# Fitting a nanobody to the copper chaperone PCu(A)C

The binding site on the copper chaperone PCu(A)C from Thermomonas posed a mixed chemical problem. Its strands carried methionines, valines and aromatic rings alongside arginine and glutamate, so a binder had to cover nonpolar surface without stranding charges away from water.

Target sequence: MKSILLCLSFFLLAACAQQDHQRIGNLVVSVPWSRETPPTASVAAGFVTIQNKGDRDDQLLRIESASAKRVELHEMRHDNGVMRMRQRVDGVPIPAGQTVVLKPGADHAMFIEPVRHAVAGEQLQATLVFRDAGRLPVAFKVRGMAEQGEGGHGHH

Starting nanobody: QVQLVESGGGLVQAGGTLKLSCAASGSVSYGFGEAWYRQAPGKQRELVASIFFGFYINYADSVKGRFTISKDNAENTLYLRMNSLKPEDTAVYYCKAGYFSDGEFRPYWGQGTQVTVSS

Predicted starting complex, target first:
């Protein structure tokens, strides 16, 4: 009840200027999300949008989580007509004034061997580690399977 | 060792329907990038449909609205339902799956199954 009242009060004061985003330094970070997995899954995906409103480049170096063996940052590559995932060992650049989107079919996070498979309605606790902006605790909201196309043309 | 086995190919008249299956055998964890590719004589292999992370689906423009990719995680089986088949759909169809195994993401390919659509 307190959280709802506090959020409502905050939204009234900032309704024209702010969404439910987190902020660290000059970076604005969307609510991160994941997709539910079967109970046998040994990985889970993570997605987030990061806007750099500053005039200096930053970089998402890594994601840390106590709820997984490790978190890897990946890109999707097209090699000889075949889609492959490749780890971004140096992290994801966040250029000044740009918005970087980790989404299905593009750059994304992979939680490796999570202590529990991704369950709809739950959260994956993590920390985004930026080169310059610092450490931002976040919770990846796990979405259930949706009938509407999560990847644009996937719905029929 | 993971093996992918396609089935369901064959000869069908134009306008017909086929359902391809791709069953994974061996010790695998959850698949996170599955796809159907096809290769017609004299052409390069092309993506037909893909499903990533169990939910993110894409189709080639040439099959959109006619083909449906789906997966049964309990049976670890990938499907392609092909409706309103055209002679241009004649090709060898291959499944591809990515699995996390031994700390690595590894791609696997099936042997292919022939689909022939007669006019």
């Amino acid at each position: 009840m307190k959280s709802i009242l506090l959020c409502l009060s905050f939204f009234l004061l900032a309704a024209c200027a702010q969404q439910d985003h987190q902020r660290i330094g000059n970076l604005v970070v969307s609510v991160p999300w994941s997709r539910e997995t079967p109970p046998t899954a040994s990985v889970a995906a993570g997605f987030v949008t990061i806007q750099n409103k500053g005039d200096r480049d930053d970089q998402l170096l890594r994601i840390e989580s106590a709820s997984a063996k490790r978190v890897e940052l990946h890109e999707m590559r097209h090699d000889n007509g075949v889609m492959r995932m490749r780890q971004r060992v140096d992290g994801v650049p966040i250029p000044a004034g740009q918005t970087v989107v980790l989404k299905p079919g593009a750059d994304h996070a992979m939680f490796i061997e999570p202590v529990r498979h991704a369950v709809a309605g739950e959260q994956l606790q993590a920390t985004l580690v930026f080169r310059d902006a610092g450490r931002l605790p976040v919770a990846f909201k796990v979405r259930g399977m949706a009938e509407q196309g999560e990847g644009g043309h996937g719905h029929h | 060792q993971v093996q992918l086995v396609e089935s369901g190919g064959g000869l069908v008249q134009a306008g017909g329907t086929l359902k391809l299956s791709c069953a994974a055998s061996g010790s695998v964890s959850y698949g996170f990038g599955e796809a159907w590719y096809r290769q017609a004589p004299g052409k390069q292999r092309e993506l037909v449909a893909s499903i990533f992370f169990g939910f993110y689906i894409n189709y080639a423009d040439s099959v959109k609205g006619r083909f449906t990719i789906s997966k049964d995680n309990a049976e670890n089986t990938l499907y392609l339902r092909m409706n309103s088949l055209k002679p241009e759909d004649t090709a060898v169809y291959y499944c591809k799956a990515g699995y996390f195994s031994d700390g690595e993401f590894r791609p696997y390919w099936g042997q292919g199954t022939q689909v022939t659509v007669s006019s």

All structures and binding effects here were computed, and only experiments could confirm them. Numbering runs sequentially along each chain, not by an antibody scheme. Each nanobody mutant was built on, and compared with, the current lead, initially the starting design.

## I57M/F100S

The binder's Ile57, in CDR2, shared a backbone hydrogen bond with target Gly154, while its Phe100, in CDR3, touched target Val43 and Ile112. Predicted binding was much weaker. No reliable pose emerged, leaving the cause unresolved.

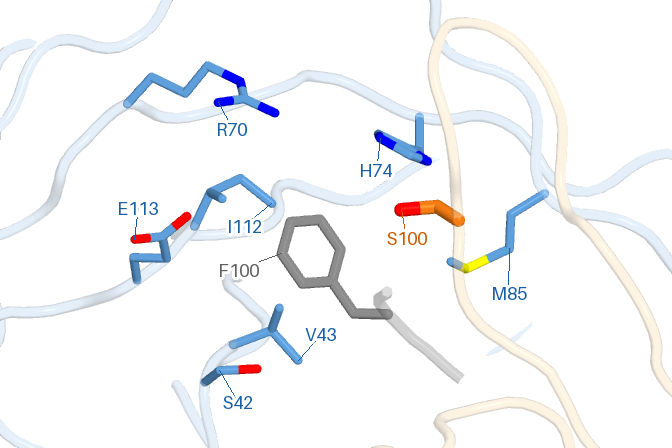
F100S overlaid on the earlier pose, with the old side chain gray, the new one orange and target residues, including Val43 and Ile112, blue. Throughout, dashed lines are the polar contacts of just the one model drawn; the discussion ignores those that don't recur across predictions.

## Y56L/N58S

In CDR2, Tyr56 lay against target Pro104, Gly105, Glu150 and Gly151; the binder's Asn58 had no stable partner. Predicted affinity fell sharply, and the mutant could not be placed reliably. Leucine may have covered these loops less well than a flat ring, though neither swap was isolated.

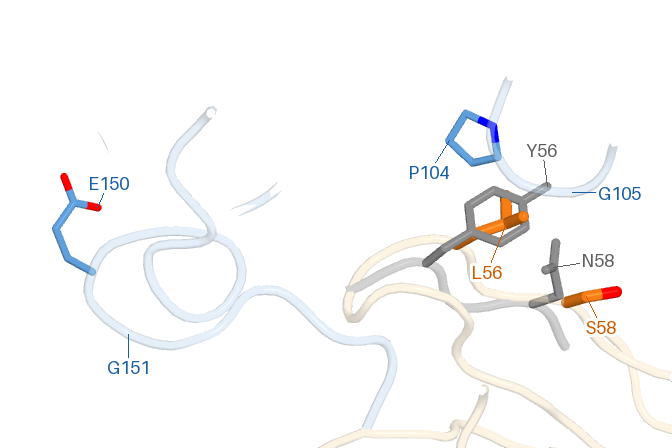
Y56L/N58S with target Pro104, Gly105, Glu150 and Gly151.

## Y30W/Y56I/F100H

Tyr30 in CDR1 touched target Pro38 and Ala41; binder Tyr56 and Phe100 met the target's Pro104 loop and Val43–Ile112 patch, respectively. These swaps were predicted to weaken binding. In a shifted pose, Trp30 only grazed target Ala41, Ile56 retained just target Pro104, and His100 hydrogen-bonded to target Arg70 and Glu72. The new bonds apparently did not repay the lost packing.

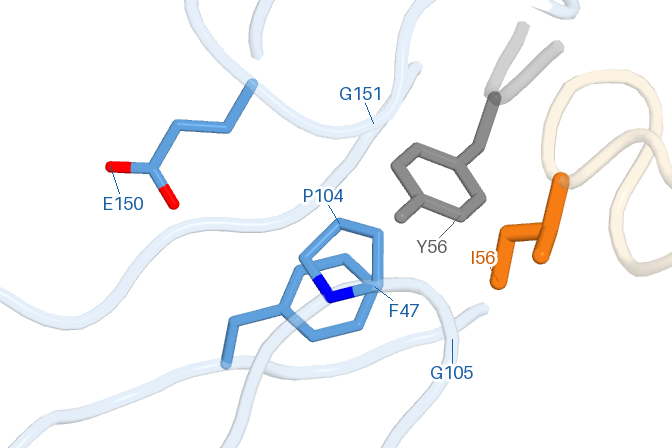
Y56I with target Phe47, Pro104 and Gly105.

## G54Q/F55Q/F105Q

In CDR2, Gly54 grazed target Met145, and Phe55 sat among target Trp33, Arg35, Phe47 and Pro104. Phe105 in CDR3 covered target Val43, His74, Met85, Met110 and Ile112. Predicted affinity fell.

The binder shifted: Gln54 met target Met145, Gln55 hydrogen-bonded to target Arg35, and the Gln105 backbone bonded to target Arg84 and Met85. The lost nonpolar contacts probably outweighed these gains.

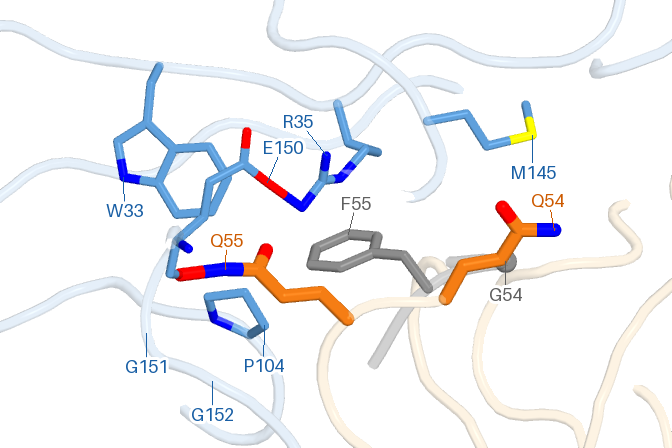
G54Q/F55Q with target Trp33, Arg35 and Met145.

## F55A

This swap removed only the binder ring lodged among target Trp33, Arg35, Phe47 and Pro104. Predicted binding was weaker. The pose moved, and alanine merely brushed target Arg35 and Gln148, suggesting that a methyl group was too small for this space.

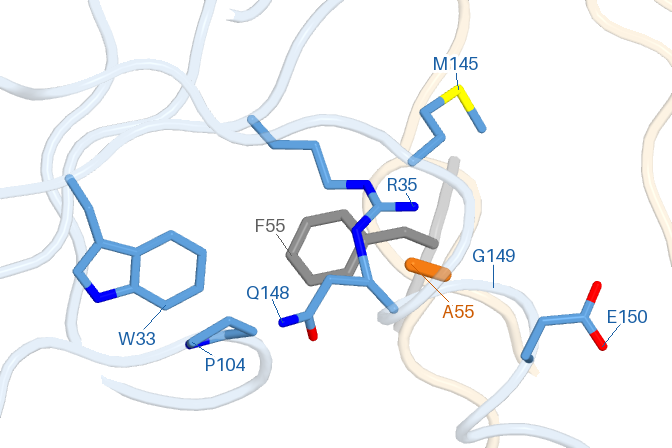
F55A with target Trp33, Arg35 and Gln148.

## Y30K

Lysine replaced the binder tyrosine resting on target Pro38 and Ala41. Predicted affinity dropped steeply, with no dependable pose. A flexible, charged chain was probably a poor substitute for a ring against these nonpolar residues.

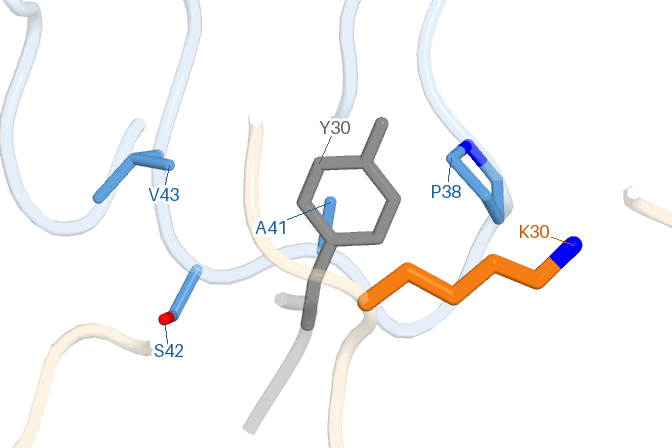
Y30K with target Pro38 and Ala41.

## Y30V/F55L/N58T

Aliphatic side chains replaced the binder rings at target Pro38 and Trp33, and threonine replaced the binder's unengaged Asn58. The combination was predicted to weaken binding. Binder Val30 and Leu55 kept the old partners, but the pose shifted and Phe53 in CDR2 lost target Phe47 and His108. Altered shape may have disturbed neighboring packing.

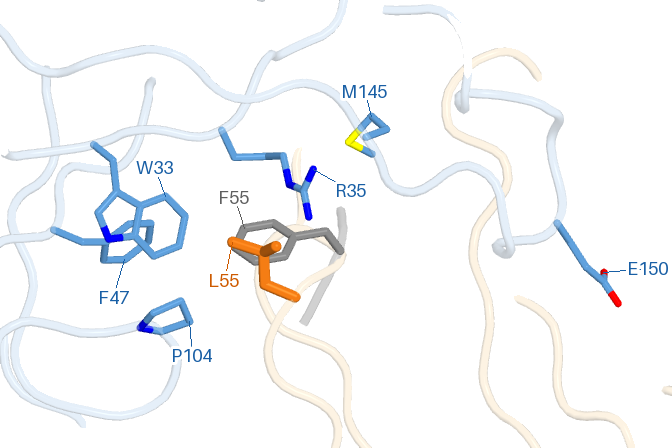
F55L with target Trp33, Arg35, Phe47 and Pro104.

## F55E/Y56Q/G103Y

Binder Phe55 and Tyr56 both touched target Pro104, while Gly103 in CDR3 skimmed target Arg70. Predicted binding was far weaker, and no trustworthy pose was found. Lost rings, added charge or crowding by the new tyrosine could each have contributed.

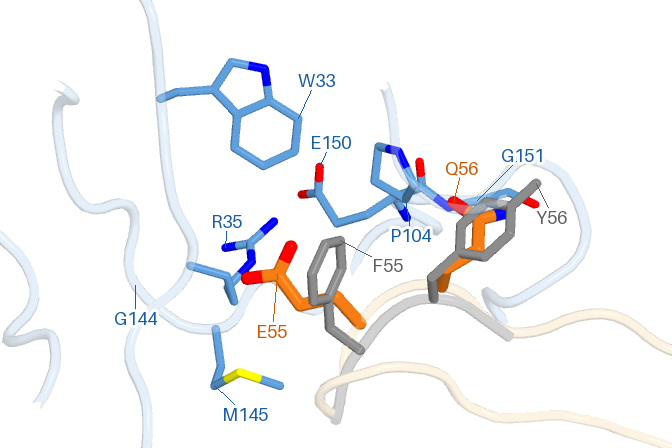
F55E/Y56Q overlaid on the earlier pose, with target Trp33, Arg35 and Pro104.

## F53N/Y56A/F100S

Binder Phe53 contacted target Ala45, Phe47, Pro104, His108 and Met110. It was replaced along with the rings facing the target's Pro104 loop and Val43–Ile112 patch. Predicted affinity fell greatly. The mutant lacked a reliable pose, perhaps because so much aromatic surface vanished at once.

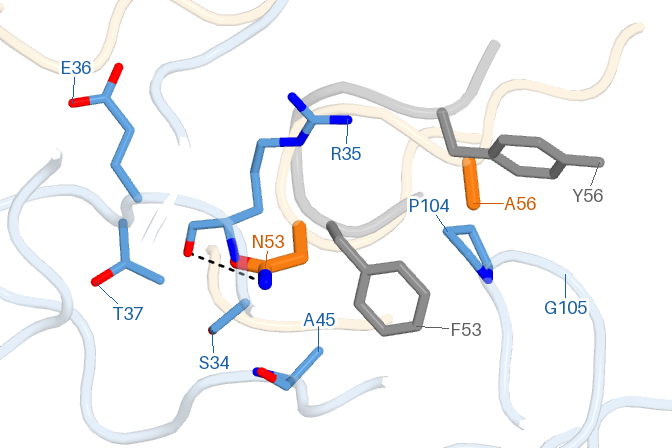
F53N/Y56A with target Ala45, Pro104 and Gly105.

## F100Y

This swap added a hydroxyl to the binder ring touching target Val43 and Ile112. Predicted affinity rose, and the mutant became the current lead. Tyr100 kept both contacts and hydrogen-bonded to target Glu113, while the binder's Ser29 backbone gained a bond to target Thr40. The likely advantage was a polar bond added without sacrificing packing.

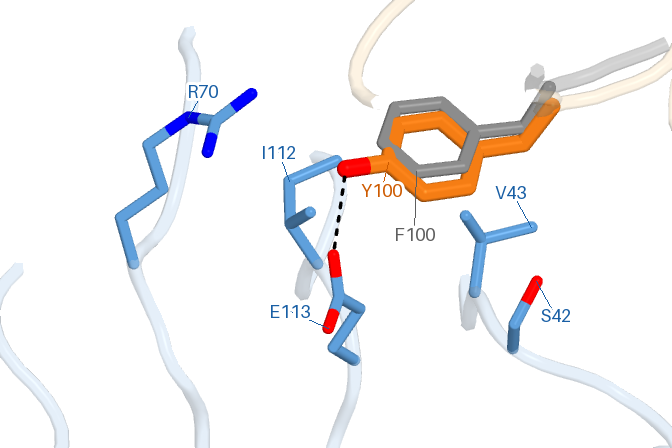
F100Y with target Val43, Ile112 and Glu113.

## S29G/N58E/Y99K

Ser29 in CDR1 hydrogen-bonded to target Thr40 and Ser42; binder Asn58 and Tyr99 lacked stable partners. Predicted binding was weaker. The new residues made at most glancing contacts, and binder Tyr100 lost target Val43 and its bond to target Glu113, a plausible source of the cost.

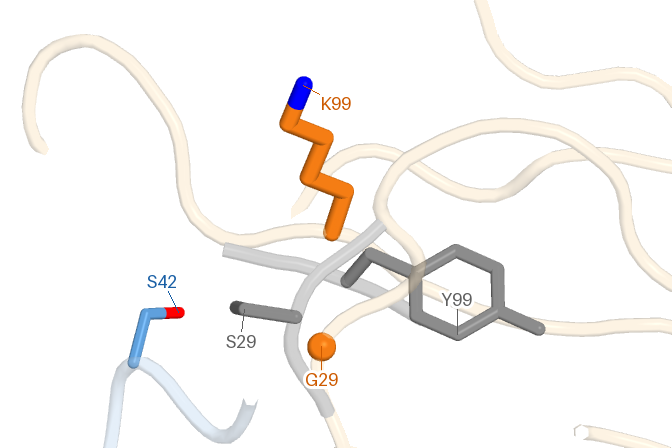
S29G/Y99K with target Ser42, the old binder overlaid on the new pose.

## F55Q/I57Y

Binder Phe55 occupied its site beside target Trp33, and Ile57 now touched target Gly152. Together, the swaps were predicted to weaken binding greatly. Gln55 hydrogen-bonded to target Arg35 but lost target Phe47 and Pro104, while Tyr57 met target Gly151 and Gly152. Again, an amide seemed a poor replacement for nonpolar bulk, although it was not tested alone.

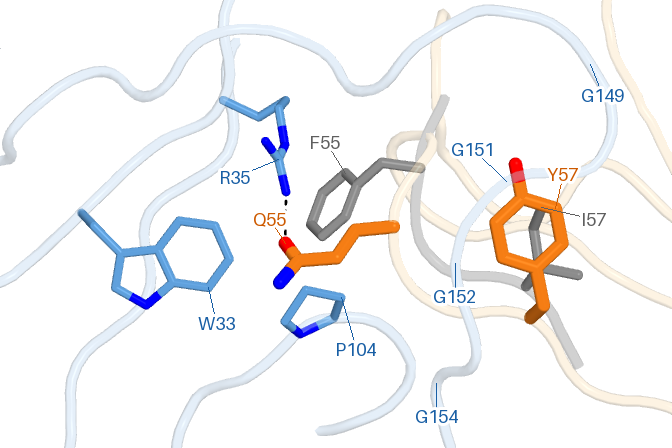
F55Q/I57Y with target Trp33, Arg35, Gly151 and Gly152.

## S29G/G33F/N58E

Binder Ser29 bonded to target Thr40 and Ser42, whereas Gly33 in CDR1 and Asn58 in CDR2 made no lasting contact. Predicted binding was stronger, and all three swaps were carried forward. Gly29 gave up the bonds, Phe33 reached target Met83, and Glu58 met target His153. Because S29G/N58E had fared poorly alongside Y99K, the ring against methionine was a plausible contributor, though never isolated.

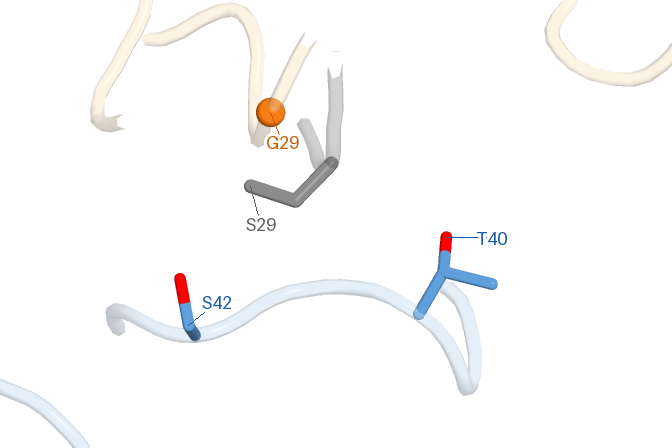
S29G with target Thr40 and Ser42.

## F53N

Asparagine replaced the binder ring spanning target Ala45, Phe47, Pro104, His108 and Met110. Predicted affinity was essentially unchanged, and the current lead stood. Asn53 made only faint contacts, but Phe32 in CDR1 picked up target Ala45, His108 and Met110, apparently compensating.

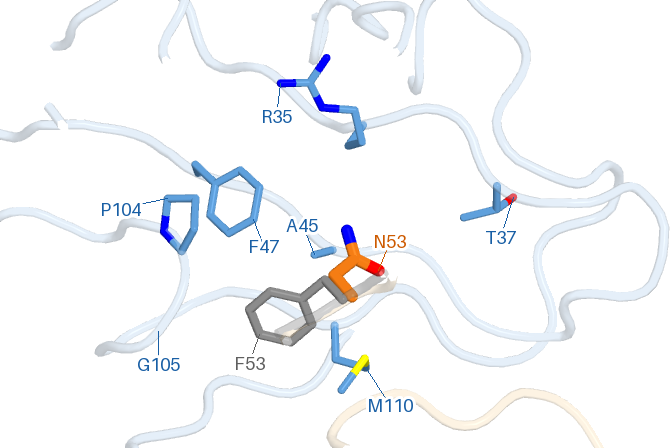
F53N with target Ala45, Phe47 and Met110.

## F55M

Binder Phe55 now touched target Met145 as well as Trp33, Arg35, Phe47 and Pro104. With methionine, predicted binding stayed about level, and the swap was not kept. Met55 retained all those partners except target Met145, suggesting that a large, flexible nonpolar chain could stand in for the ring.

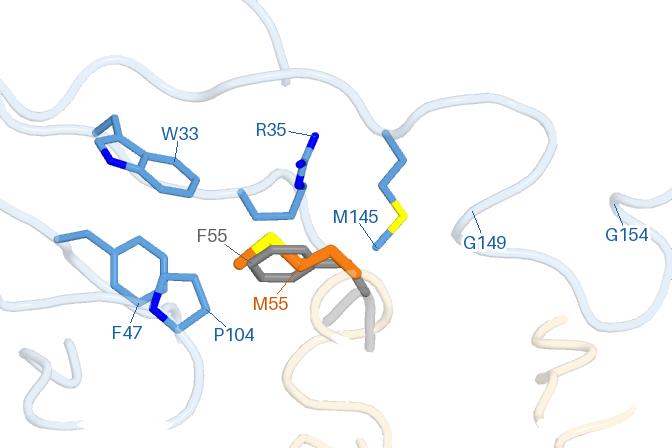
F55M with target Trp33, Arg35, Phe47 and Pro104.

## Y100R/F105S

Both CDR3 rings touched target Val43 and Ile112, with Tyr100 also bonding to target Glu113 and Phe105 reaching target Met85 and Met110. Predicted affinity fell sharply. No credible pose remained, probably because neither arginine nor serine could cover this hydrophobic patch.

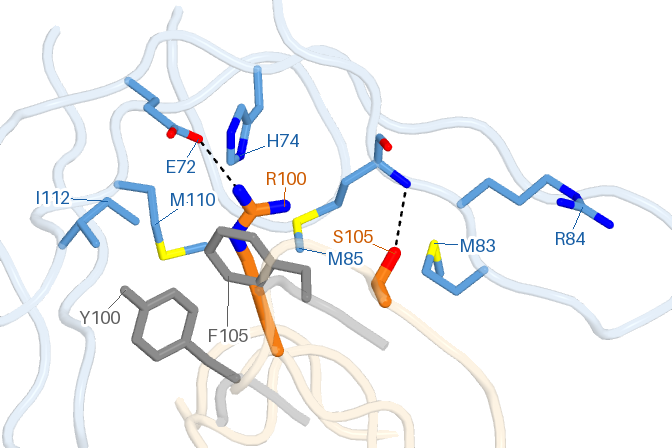
Y100R/F105S with target His74, Met85, Met110 and Ile112.

## Y30F/I57Y

Binder Tyr30 lay against target Thr37, Pro38, Ala41 and Val43, while binder Ile57 no longer had a regular partner. Predicted binding hardly changed, and neither swap was retained. Phe30 lost only target Thr37, and Tyr57 grazed target Glu150 and Gly151. The hydroxyl at position 30 appeared dispensable.

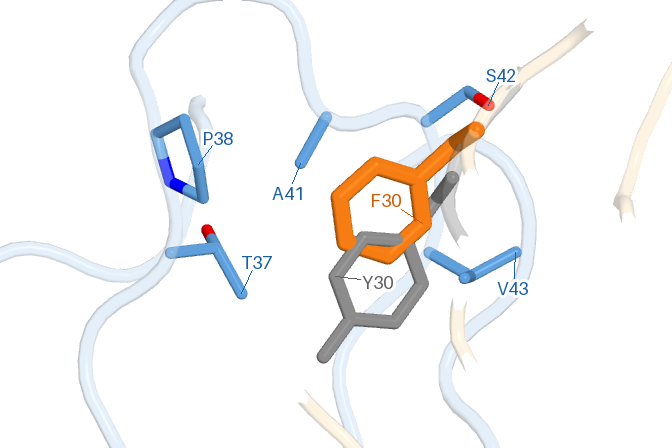
Y30F with target Pro38, Ala41 and Val43.

## G31R/Y99K

Neither Gly31 in CDR1 nor Tyr99 in CDR3 touched the target consistently. The swaps were predicted to strengthen binding, making this mutant the current lead. The new side chains also lacked stable partners, so direct contacts did not explain the gain. Elsewhere, binder Phe32 gained target Val43 and Met110, and framework Gln44 reached target Asn80.

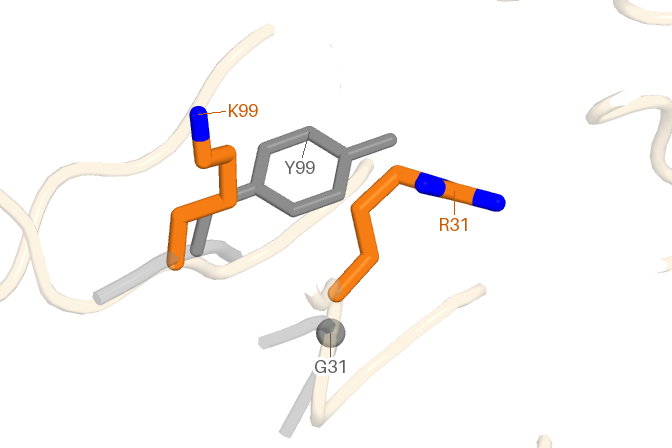
G31R/Y99K, with no target residue close enough to draw.

## S29G/G31R/G33F/N58E/Y99K/F100Y

The best design overall combined these swaps. Its interface was modelled with confidence, and its predicted binding was much stronger than the starting nanobody's.

Final sequence: QVQLVESGGGLVQAGGTLKLSCAASGSVGYRFFEAWYRQAPGKQRELVASIFFGFYIEYADSVKGRFTISKDNAENTLYLRMNSLKPEDTAVYYCKAGKYSDGEFRPYWGQGTQVTVSS

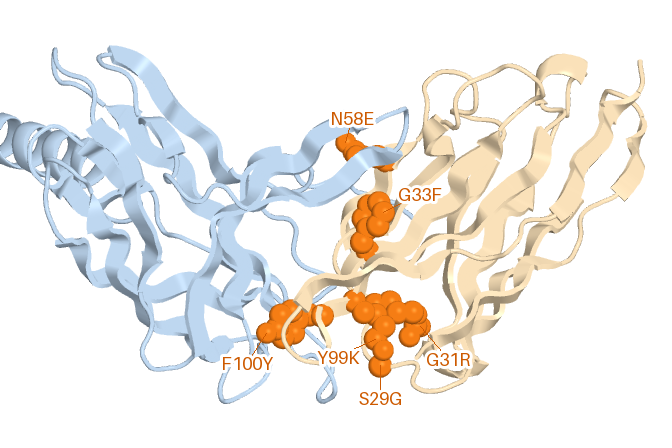
The final complex, with the target pale blue, the binder pale orange and side chains that differ from the start as orange spheres.

## What this target asks of a binder

The predictions favored broad nonpolar coverage, supplemented by hydrogen bonds. In CDR3, that meant rings at 100 and 105 over target Val43 and Ile112, with tyrosine at 100 to reach target Glu113. Binder position 55 suited phenylalanine or methionine, and position 30 tyrosine or phenylalanine.

Binder Phe32, Phe52, Phe53 and Tyr56 extended the aromatic surface, although Phe53 was replaceable in a lead carrying Phe33. The binder's Tyr37, Lys96 and Trp109 held the target's Val82–Met83 segment but were never varied.

The predictions disfavored lysine at binder position 30, alanine at 55, and combinations that put polar residues at 55 or stripped away several interface rings, even when new hydrogen bonds formed.